Nanobody substitutions against Helicobacter translation initiation factor IF-1

The starting design is a 126-residue nanobody (VHH), modelled with its CDR2 and CDR3 loops against translation initiation factor IF-1 from an unclassified Helicobacter. All structures and outcomes here are computed, so every effect on binding is a prediction rather than a measurement.

Target sequence: MAKDRREDRENKKKKVKDDVIEIYGKVVEVLPNATFRVGLENDYIVLCHIAGKLRMHYIRILTGDIVKIELTPYSIDKGRITLRYKAEDIQKEPELIEIQKKLDEKYK

Starting nanobody: QVQLVESGGGLVQAGGSLRLSCAASGRTSSILYLGWFRQAQGKEREFVATIIWRINYAYYTNSVKGRFTISRDDATNTVYLQMNSLKPEDTAIYYCAAIDPSAADYNIKNEDNWYWGQGTQVTVSS

Modelled complex:
């Protein structure tokens, strides 16, 4: 009873955090007011804003950066940048190396 | 409002391939996500893949990346799941599923957000 309820709450919290669709992209243009055009692997360009968490940590986002975005629930053609990858983090992950290579070839 | 009919399930040997189809009908113009879940016996239903409809972007769970490909045919309102390099662990009932704007949120793991097909059995023998 108590174990099941605790496990159920932890699963719900985990589902909420892990259940959003997150997409990799490359910043192709920096715009005013902390907004950015982010290019995806399928040639689609999403208008994004920086997440408050990154802004609070003074994360600068520049053209060419590899980022992770969430799509907004009200407009799928607008996104939110939640993570900027450093070159050292990309080099640790074979999947990210391949993604960066694909995005670099597509967006110069 | 949206009706989903799966087909293409069956028995296949490990290393083989299957192609699942899901024909959507009804109010298909409002679909936001259309994709696939699976449920192995005694396990929770798990997300496999979806197309984010408006941007035609394919999104996969990690365990199937590189082996499965989801695609769509707008002329027939059909999505396909091409499953290659099948493993016994892929044995499950595969469900087509859709989200439209009436969902409470767009959380892909919240089963209450999805319209469900009846499922099609995929069995991968060793």
């Amino acid at each position: 009873m108590a174990k099941d309820r605790r496990e159920d709450r932890e699963n719900k919290k985990k589902k909420v955090k892990d259940d959003v669709i997150e997409i990799y992209g490359k910043v192709v243009e920096v715009l005013p007011n902390a907004t950015f055009r982010v290019g995806l692997e399928n040639d689609y360009i999403v208008l994004c804003h920086i997440a408050g968490k990154l802004r609070m940590h003074y994360i600068r986002i520049l053209t060419g950066d590899i980022v992770k975005i969430e799509l907004t629930p009200y407009s799928i053609d607008k996104g939110r940048i939640t993570l900027r990858y450093k070159a050292e983090d990309i080099q640790k992950e074979p999947e990210l190396i391949e993604i960066q290579k694909k995005l670099d070839e597509k967006y110069k | 409002q949206v009706q989903l009919v799966e087909s293409g399930g069956g028995l296949v040997q490990a290393g083989g391939s299957l192609r699942l189809s899901c024909a959507a009908s009804g109010r298909t113009s409002s679909i936001l996500y259309l994709g696939w879940f699976r449920q192995a016996q005694g396990k929770e239903r798990e997300f496999v893949a979806t197309i984010i409809w408006r941007i035609n972007y394919a999104y996969y769970t990690n365990s199937v990346k590189g082996r499965f490909t989801i695609s769509r045919d707008d002329a027939t309102n059909t999505v396909y799941l091409q499953m290659n390099s099948l493993k016994p662990e892929d044995t499950a009932i595969y469900y087509c599923a859709a989200i439209d704007p009436s969902a409470a949120d767009y959380n892909i793991k919240n089963e209450d957000n999805w319209y469900w097909g009846q499922g099609t059995q995929v069995t991968v023998s060793s």

Numbering is sequential along each chain and follows no antibody scheme. The nanobody's Tyr33 (CDR1), Ile52 and Tyr59 (CDR2), and Ile108 (CDR3) gather around target Ile21. Elsewhere in CDR2, Ile52 and Arg54 touch target Ile76, Tyr57 lies against target Ile23, Leu40 and Asn42, and Ile55 rests on target Tyr44 while its backbone hydrogen-bonds to Asn42. In CDR3, Tyr106 meets target Pro73, Asn107 meets target Asp19, and Ile108 pairs with Asp19 through a backbone hydrogen bond. Framework Lys65 forms a salt bridge with target Glu95.

Each mutant is made from the current lead, initially this design, and compared with it. Substitutions are always in the nanobody.

Tyr59→Arg is predicted to bind far worse. The tyrosine lies against target Ile21, and with arginine the complex has no reliable placement. A flexible, charged side chain is probably a poor replacement for a ring on this hydrophobic surface.

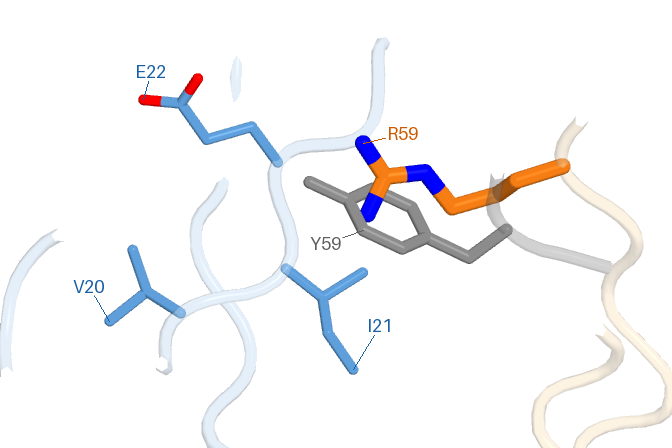
Tyr59→Arg near target Val20, Ile21 and Glu22, with the old side chain gray, the new one orange and target residues blue. Only one of the repeated predictions is pictured each time, with dashes for its possible hydrogen bonds; only those that persist from model to model count as bonds in the text.

Ile52→Glu gives a large predicted loss. Isoleucine contacts target Ile21 and Ile76, whereas the mutant's position on the target is uncertain. Placing a carboxylate between these nonpolar side chains would likely strip it of water without supplying a charged partner.

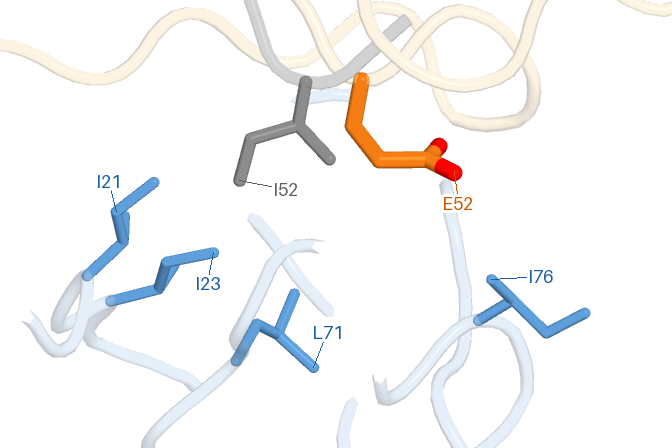
Ile52→Glu among target Ile21, Ile23, Leu71 and Ile76.

Together, Ile52→Asp and Tyr106→Leu are predicted to impair binding severely. They replace the residues touching target Ile21 and Ile76 and target Pro73, respectively, and no dependable arrangement emerges. Aspartate may pay the same penalty as glutamate, so the effect of leucine at 106 cannot be judged.

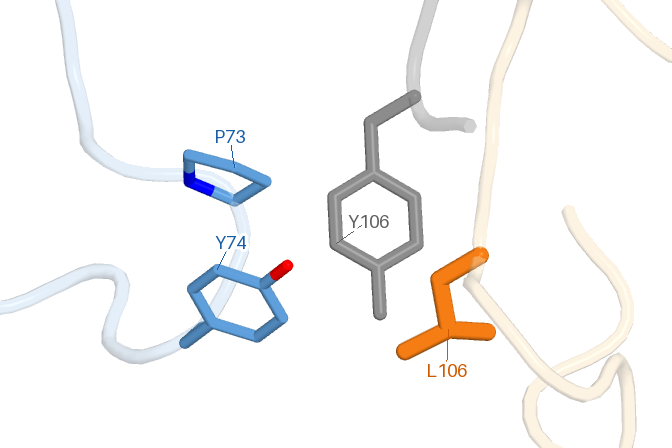
Tyr106→Leu near target Pro73 and Tyr74, with the mutant overlaid on the earlier design's pose.

With Asn56→Leu, the nanobody is predicted to bind worse. This CDR2 asparagine only grazes target Asn42, and the mutant cannot be placed with confidence. So light a contact does not explain the loss, although asparagine might help the loop turn in a way that leucine cannot.

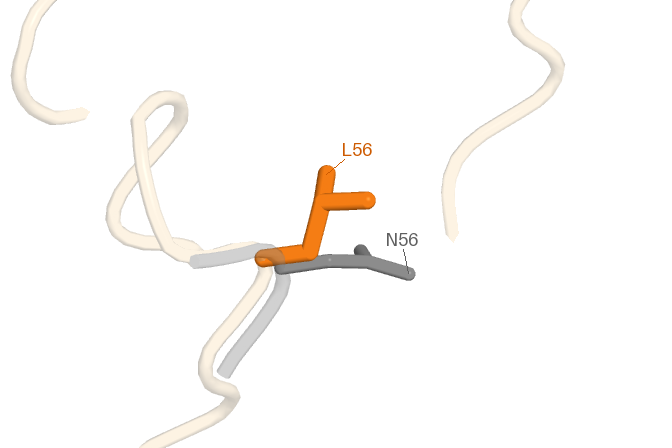
Asn56→Leu overlaid on the earlier design's pose, with no target residue close enough to be drawn.

Tyr57→Ser brings a predicted loss. The ring spans target Ile23, Leu40 and Asn42, and the serine mutant has no well-defined binding mode. Serine is presumably too small and polar to cover that largely hydrophobic patch.

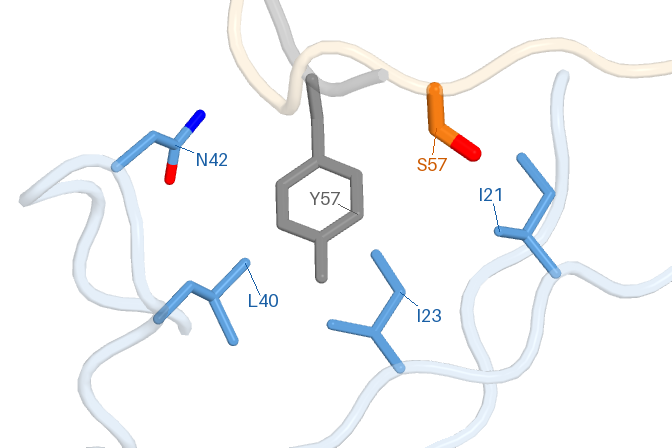
Tyr57→Ser beside target Ile21, Ile23, Leu40 and Asn42.

The combination of Tyr57→Phe and Lys109→Tyr is predicted to bind worse. Phenylalanine keeps the ring that faces target Ile23, Leu40 and Asn42, while tyrosine removes a positive charge from a CDR3 position just brushing target Asp18. The modelled complex is too uncertain to show new contacts, and either substitution could be responsible.

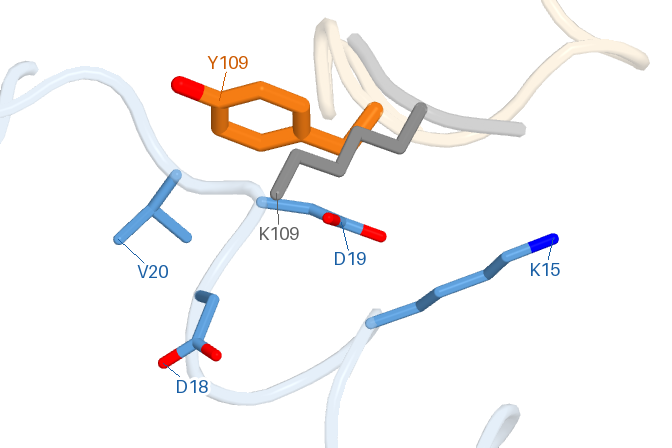
Lys109→Tyr near target Lys15, Asp18, Asp19 and Val20, with the mutant superposed on the earlier design's pose.

Tyr57→Leu with Tyr59→Phe produces a large predicted loss. Both sites stay hydrophobic, yet the mutant finds no convincing fit against the surface running from target Ile21 to Ile23 and Leu40. The shape of the ring at 57 or the hydroxyl at 59 may matter, but this pair cannot separate them.

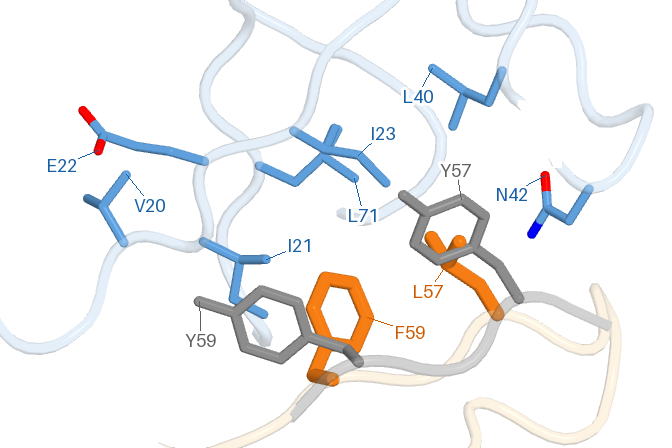
Tyr57→Leu and Tyr59→Phe facing target Ile21, Ile23, Leu40 and Asn42.

Asn107→Arg is predicted to improve binding. Asparagine touches target Asp19, and the longer arginine keeps that contact while reaching target Val16. Its extra reach, and a positive charge beside an aspartate, plausibly account for the gain. This mutant becomes the current lead.

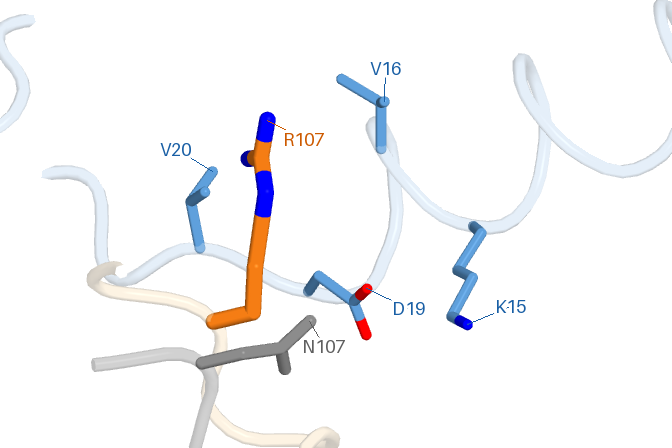
Asn107→Arg near target Lys15, Val16, Asp19 and Val20.

Ile52→Arg plus Tyr59→Met is predicted to bind much worse. In the current lead, Ile52 sits against target Ile21 and Leu71, and Tyr59 against Ile21. The mutant's placement is unreliable. The result fits the idea that position 52 tolerates neither sign of charge, though losing the ring at 59 could also contribute.

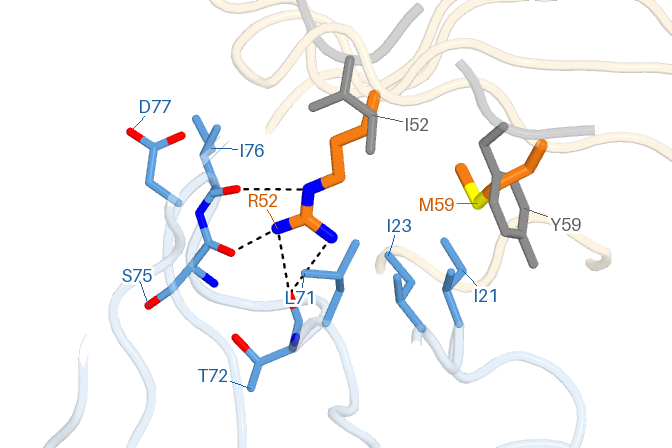
Ile52→Arg and Tyr59→Met near target Ile21, Ile23, Leu71 and Ile76.

For Tyr106→Lys, the predicted loss is large. The tyrosine now contacts both Pro73 and Tyr74 of the target, and with lysine no trustworthy complex is obtained. Aromatic rings stack well against proline and against each other, and a thin, charged chain probably cannot reproduce that fit.

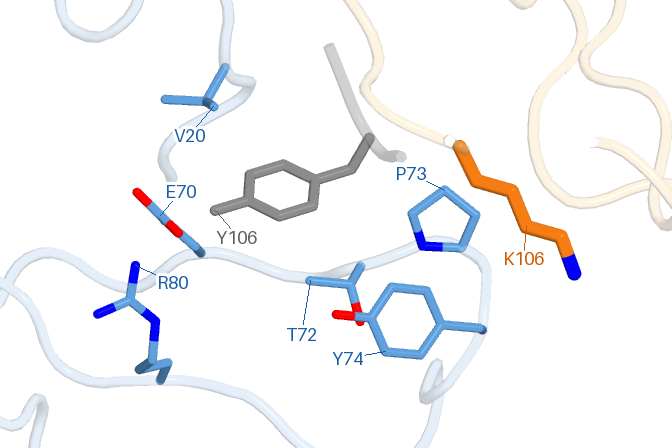
Tyr106→Lys near target Glu70, Pro73, Tyr74 and Arg80, with the mutant placed on the earlier design's pose.

Tyr57→Val is predicted to impair binding. Valine still touches target Ile23 but loses the tyrosine's contacts with Leu40 and Asn42. Being nonpolar appears insufficient here, since the side chain also has to reach across the patch.

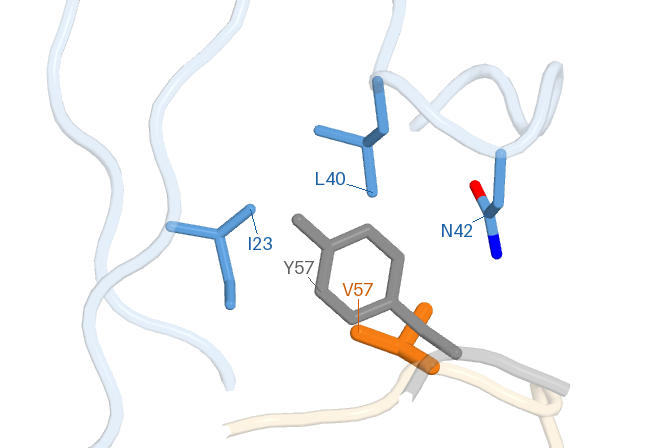
Tyr57→Val beside target Ile23, Leu40 and Asn42.

A mutant carrying Leu32→Met and Arg107→Leu is predicted to bind far worse. Leu32, in CDR1, has no consistent contact with the target, while Arg107 lies along target Val16 and Asp19. How the mutant would sit is unclear. Removing the charge beside Asp19 is a plausible cause, but an effect of methionine on CDR1 is not excluded.

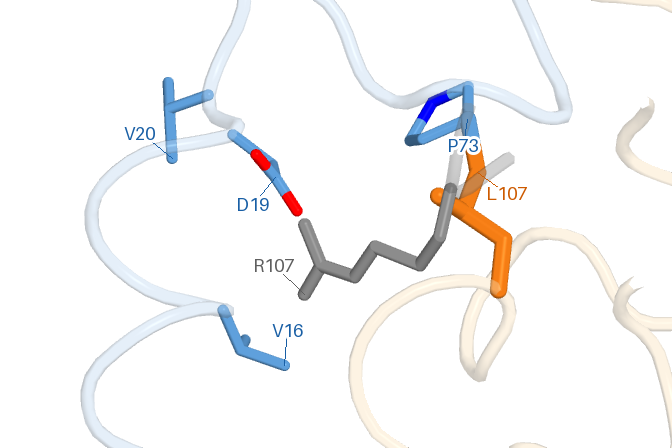
Arg107→Leu near target Val16, Asp19, Val20 and Pro73.

Pairing Ile55→Leu with Tyr57→Leu leads to a predicted loss. Leu55 preserves both the backbone hydrogen bond to target Asn42 and the contact with target Tyr44. Leu57 retains target Ile23 and Asn42 but no longer reaches Leu40. That gap, also seen with valine, makes position 57 the likelier source of the loss.

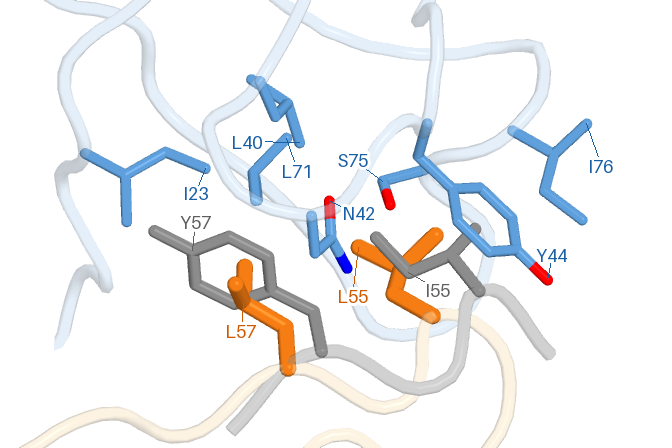
Ile55→Leu and Tyr57→Leu near target Ile23, Leu40, Asn42 and Tyr44.

Ile55→Met with Ile108→Leu is predicted to bind better. Methionine keeps the backbone bond to target Asn42 and the contact with Tyr44, and extends to target Leu71. Leu108 stays against target Asp19 and Ile21 and makes a backbone-to-backbone hydrogen bond with Asp19, present in the starting design but not seen in the current lead. The backbone of Tyr106 also gains a hydrogen bond to the backbone of target Pro73. Deeper hydrophobic packing and a better-seated CDR3 could both contribute, so the credit belongs to the pair, and both are carried forward.

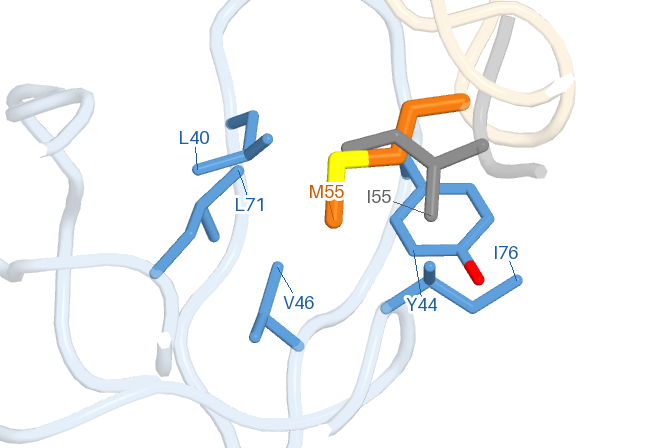
Ile55→Met among target Leu40, Tyr44, Val46, Leu71 and Ile76.

Tyr57→Val combined with Leu108→Tyr results in a large predicted loss. The current lead uses these positions to cover target Ile23, Leu40 and Asn42 and to hold target Asp19 and Ile21, and the mutant settles into no credible arrangement. Valine at 57 is already unfavorable on its own in an earlier background. The bulky tyrosine may add to that by crowding the backbone pairing with Asp19.

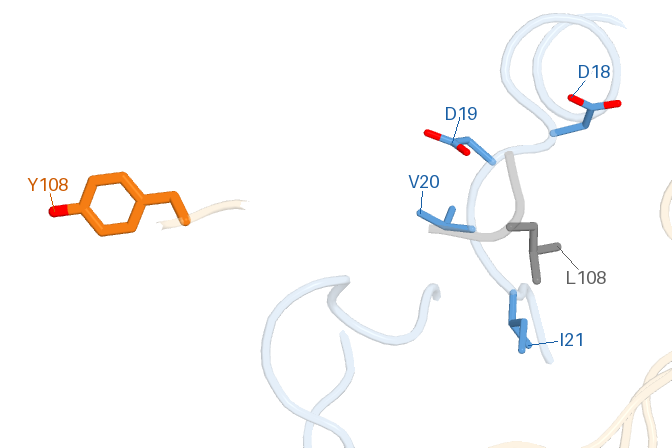
Leu108→Tyr near target Asp18, Asp19, Val20 and Ile21, with the mutant overlaid on the earlier design's pose.

Leu32→Val together with Tyr57→Phe yields a predicted gain. Leu32 touches target Ile76 in the current lead, and valine does the same. Phenylalanine keeps the contacts with target Ile23, Leu40 and Asn42, suggesting that the hydroxyl is dispensable. Nearby, Arg54 gains contact with target Asp77, and Met55 with target Val46, as though CDR2 settles closer. Neither substitution is tested alone, and the earlier predicted loss with Phe57 may reflect its Tyr109 partner or the different background. Both substitutions enter the current lead.

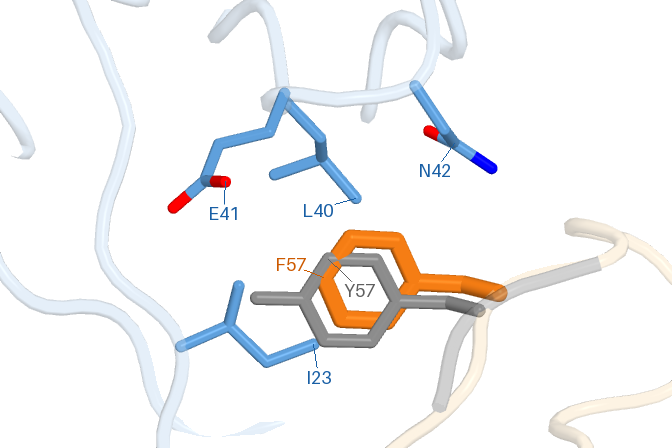
Tyr57→Phe beside target Ile23, Leu40, Glu41 and Asn42.

Lys109→Asn leaves predicted binding about the same. Lysine lies against target Asp18 and Asp19 and hydrogen-bonds to Asp19 through its backbone. Asparagine gives up the packing but keeps the hydrogen bond, which suggests that the main chain matters more here than the charge. The current lead retains lysine.

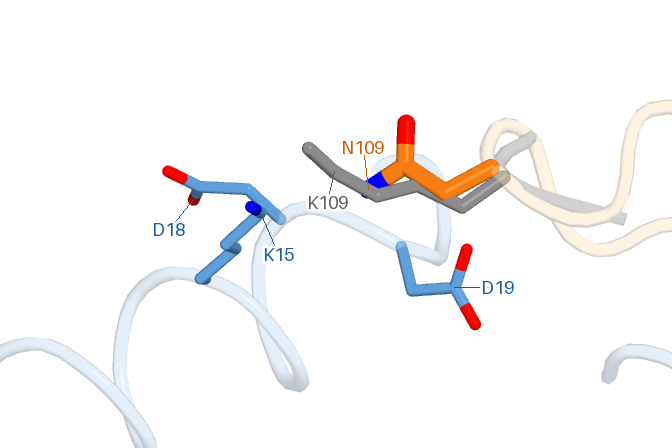
Lys109→Asn near target Lys15, Asp18 and Asp19.

The best design overall carries Leu32→Val, Ile55→Met, Tyr57→Phe, Asn107→Arg and Ile108→Leu. It is predicted to bind far better than the starting design, with moderate confidence in the modelled interface. In this complex, Arg54 forms a salt bridge with target Asp77, and Arg107 forms one with target Asp19 while hydrogen-bonding to target Tyr74.

Final nanobody: QVQLVESGGGLVQAGGSLRLSCAASGRTSSIVYLGWFRQAQGKEREFVATIIWRMNFAYYTNSVKGRFTISRDDATNTVYLQMNSLKPEDTAIYYCAAIDPSAADYRLKNEDNWYWGQGTQVTVSS

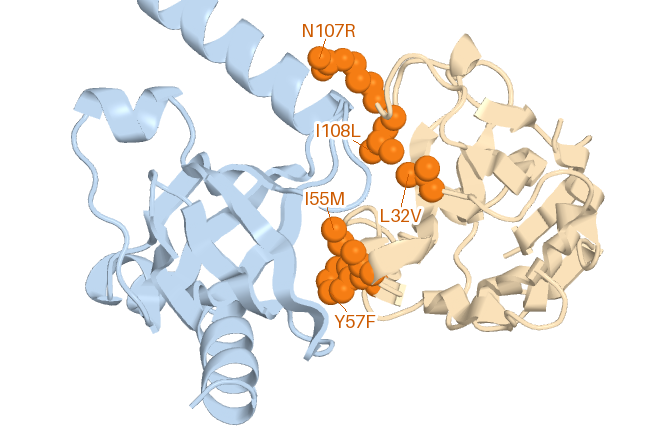
The whole final complex, with the target pale blue, the nanobody pale orange and the side chains that differ from the start as orange spheres.

The predictions favor a binder that covers this target's hydrophobic surface with well-fitting, uncharged side chains. Around target Ile21 and Leu71, that means keeping the nanobody's Ile52 and Tyr59. Position 57 does best with an aromatic ring spanning target Ile23, Leu40 and Asn42, and Tyr106 suits the target loop at Pro73 and Tyr74. Methionine at 55, reaching target Tyr44, Val46 and Leu71, is favored in combination with leucine at 108, just as Val32 is in combination with Phe57.

Positive charge is favored beside the target's acidic residues, most clearly with arginine at 107 next to Asp19, although position 109 accepts asparagine. The best design also keeps backbone hydrogen bonds from CDR2 to target Asn42 and from CDR3 to target Asp19 and Pro73. The predictions argue against charged side chains at 52, 59 and 106, small or aliphatic ones at 57, and leucine at 56. Leucine at 107 and tyrosine at 108 or 109 are also suspect, though each is seen only alongside another substitution.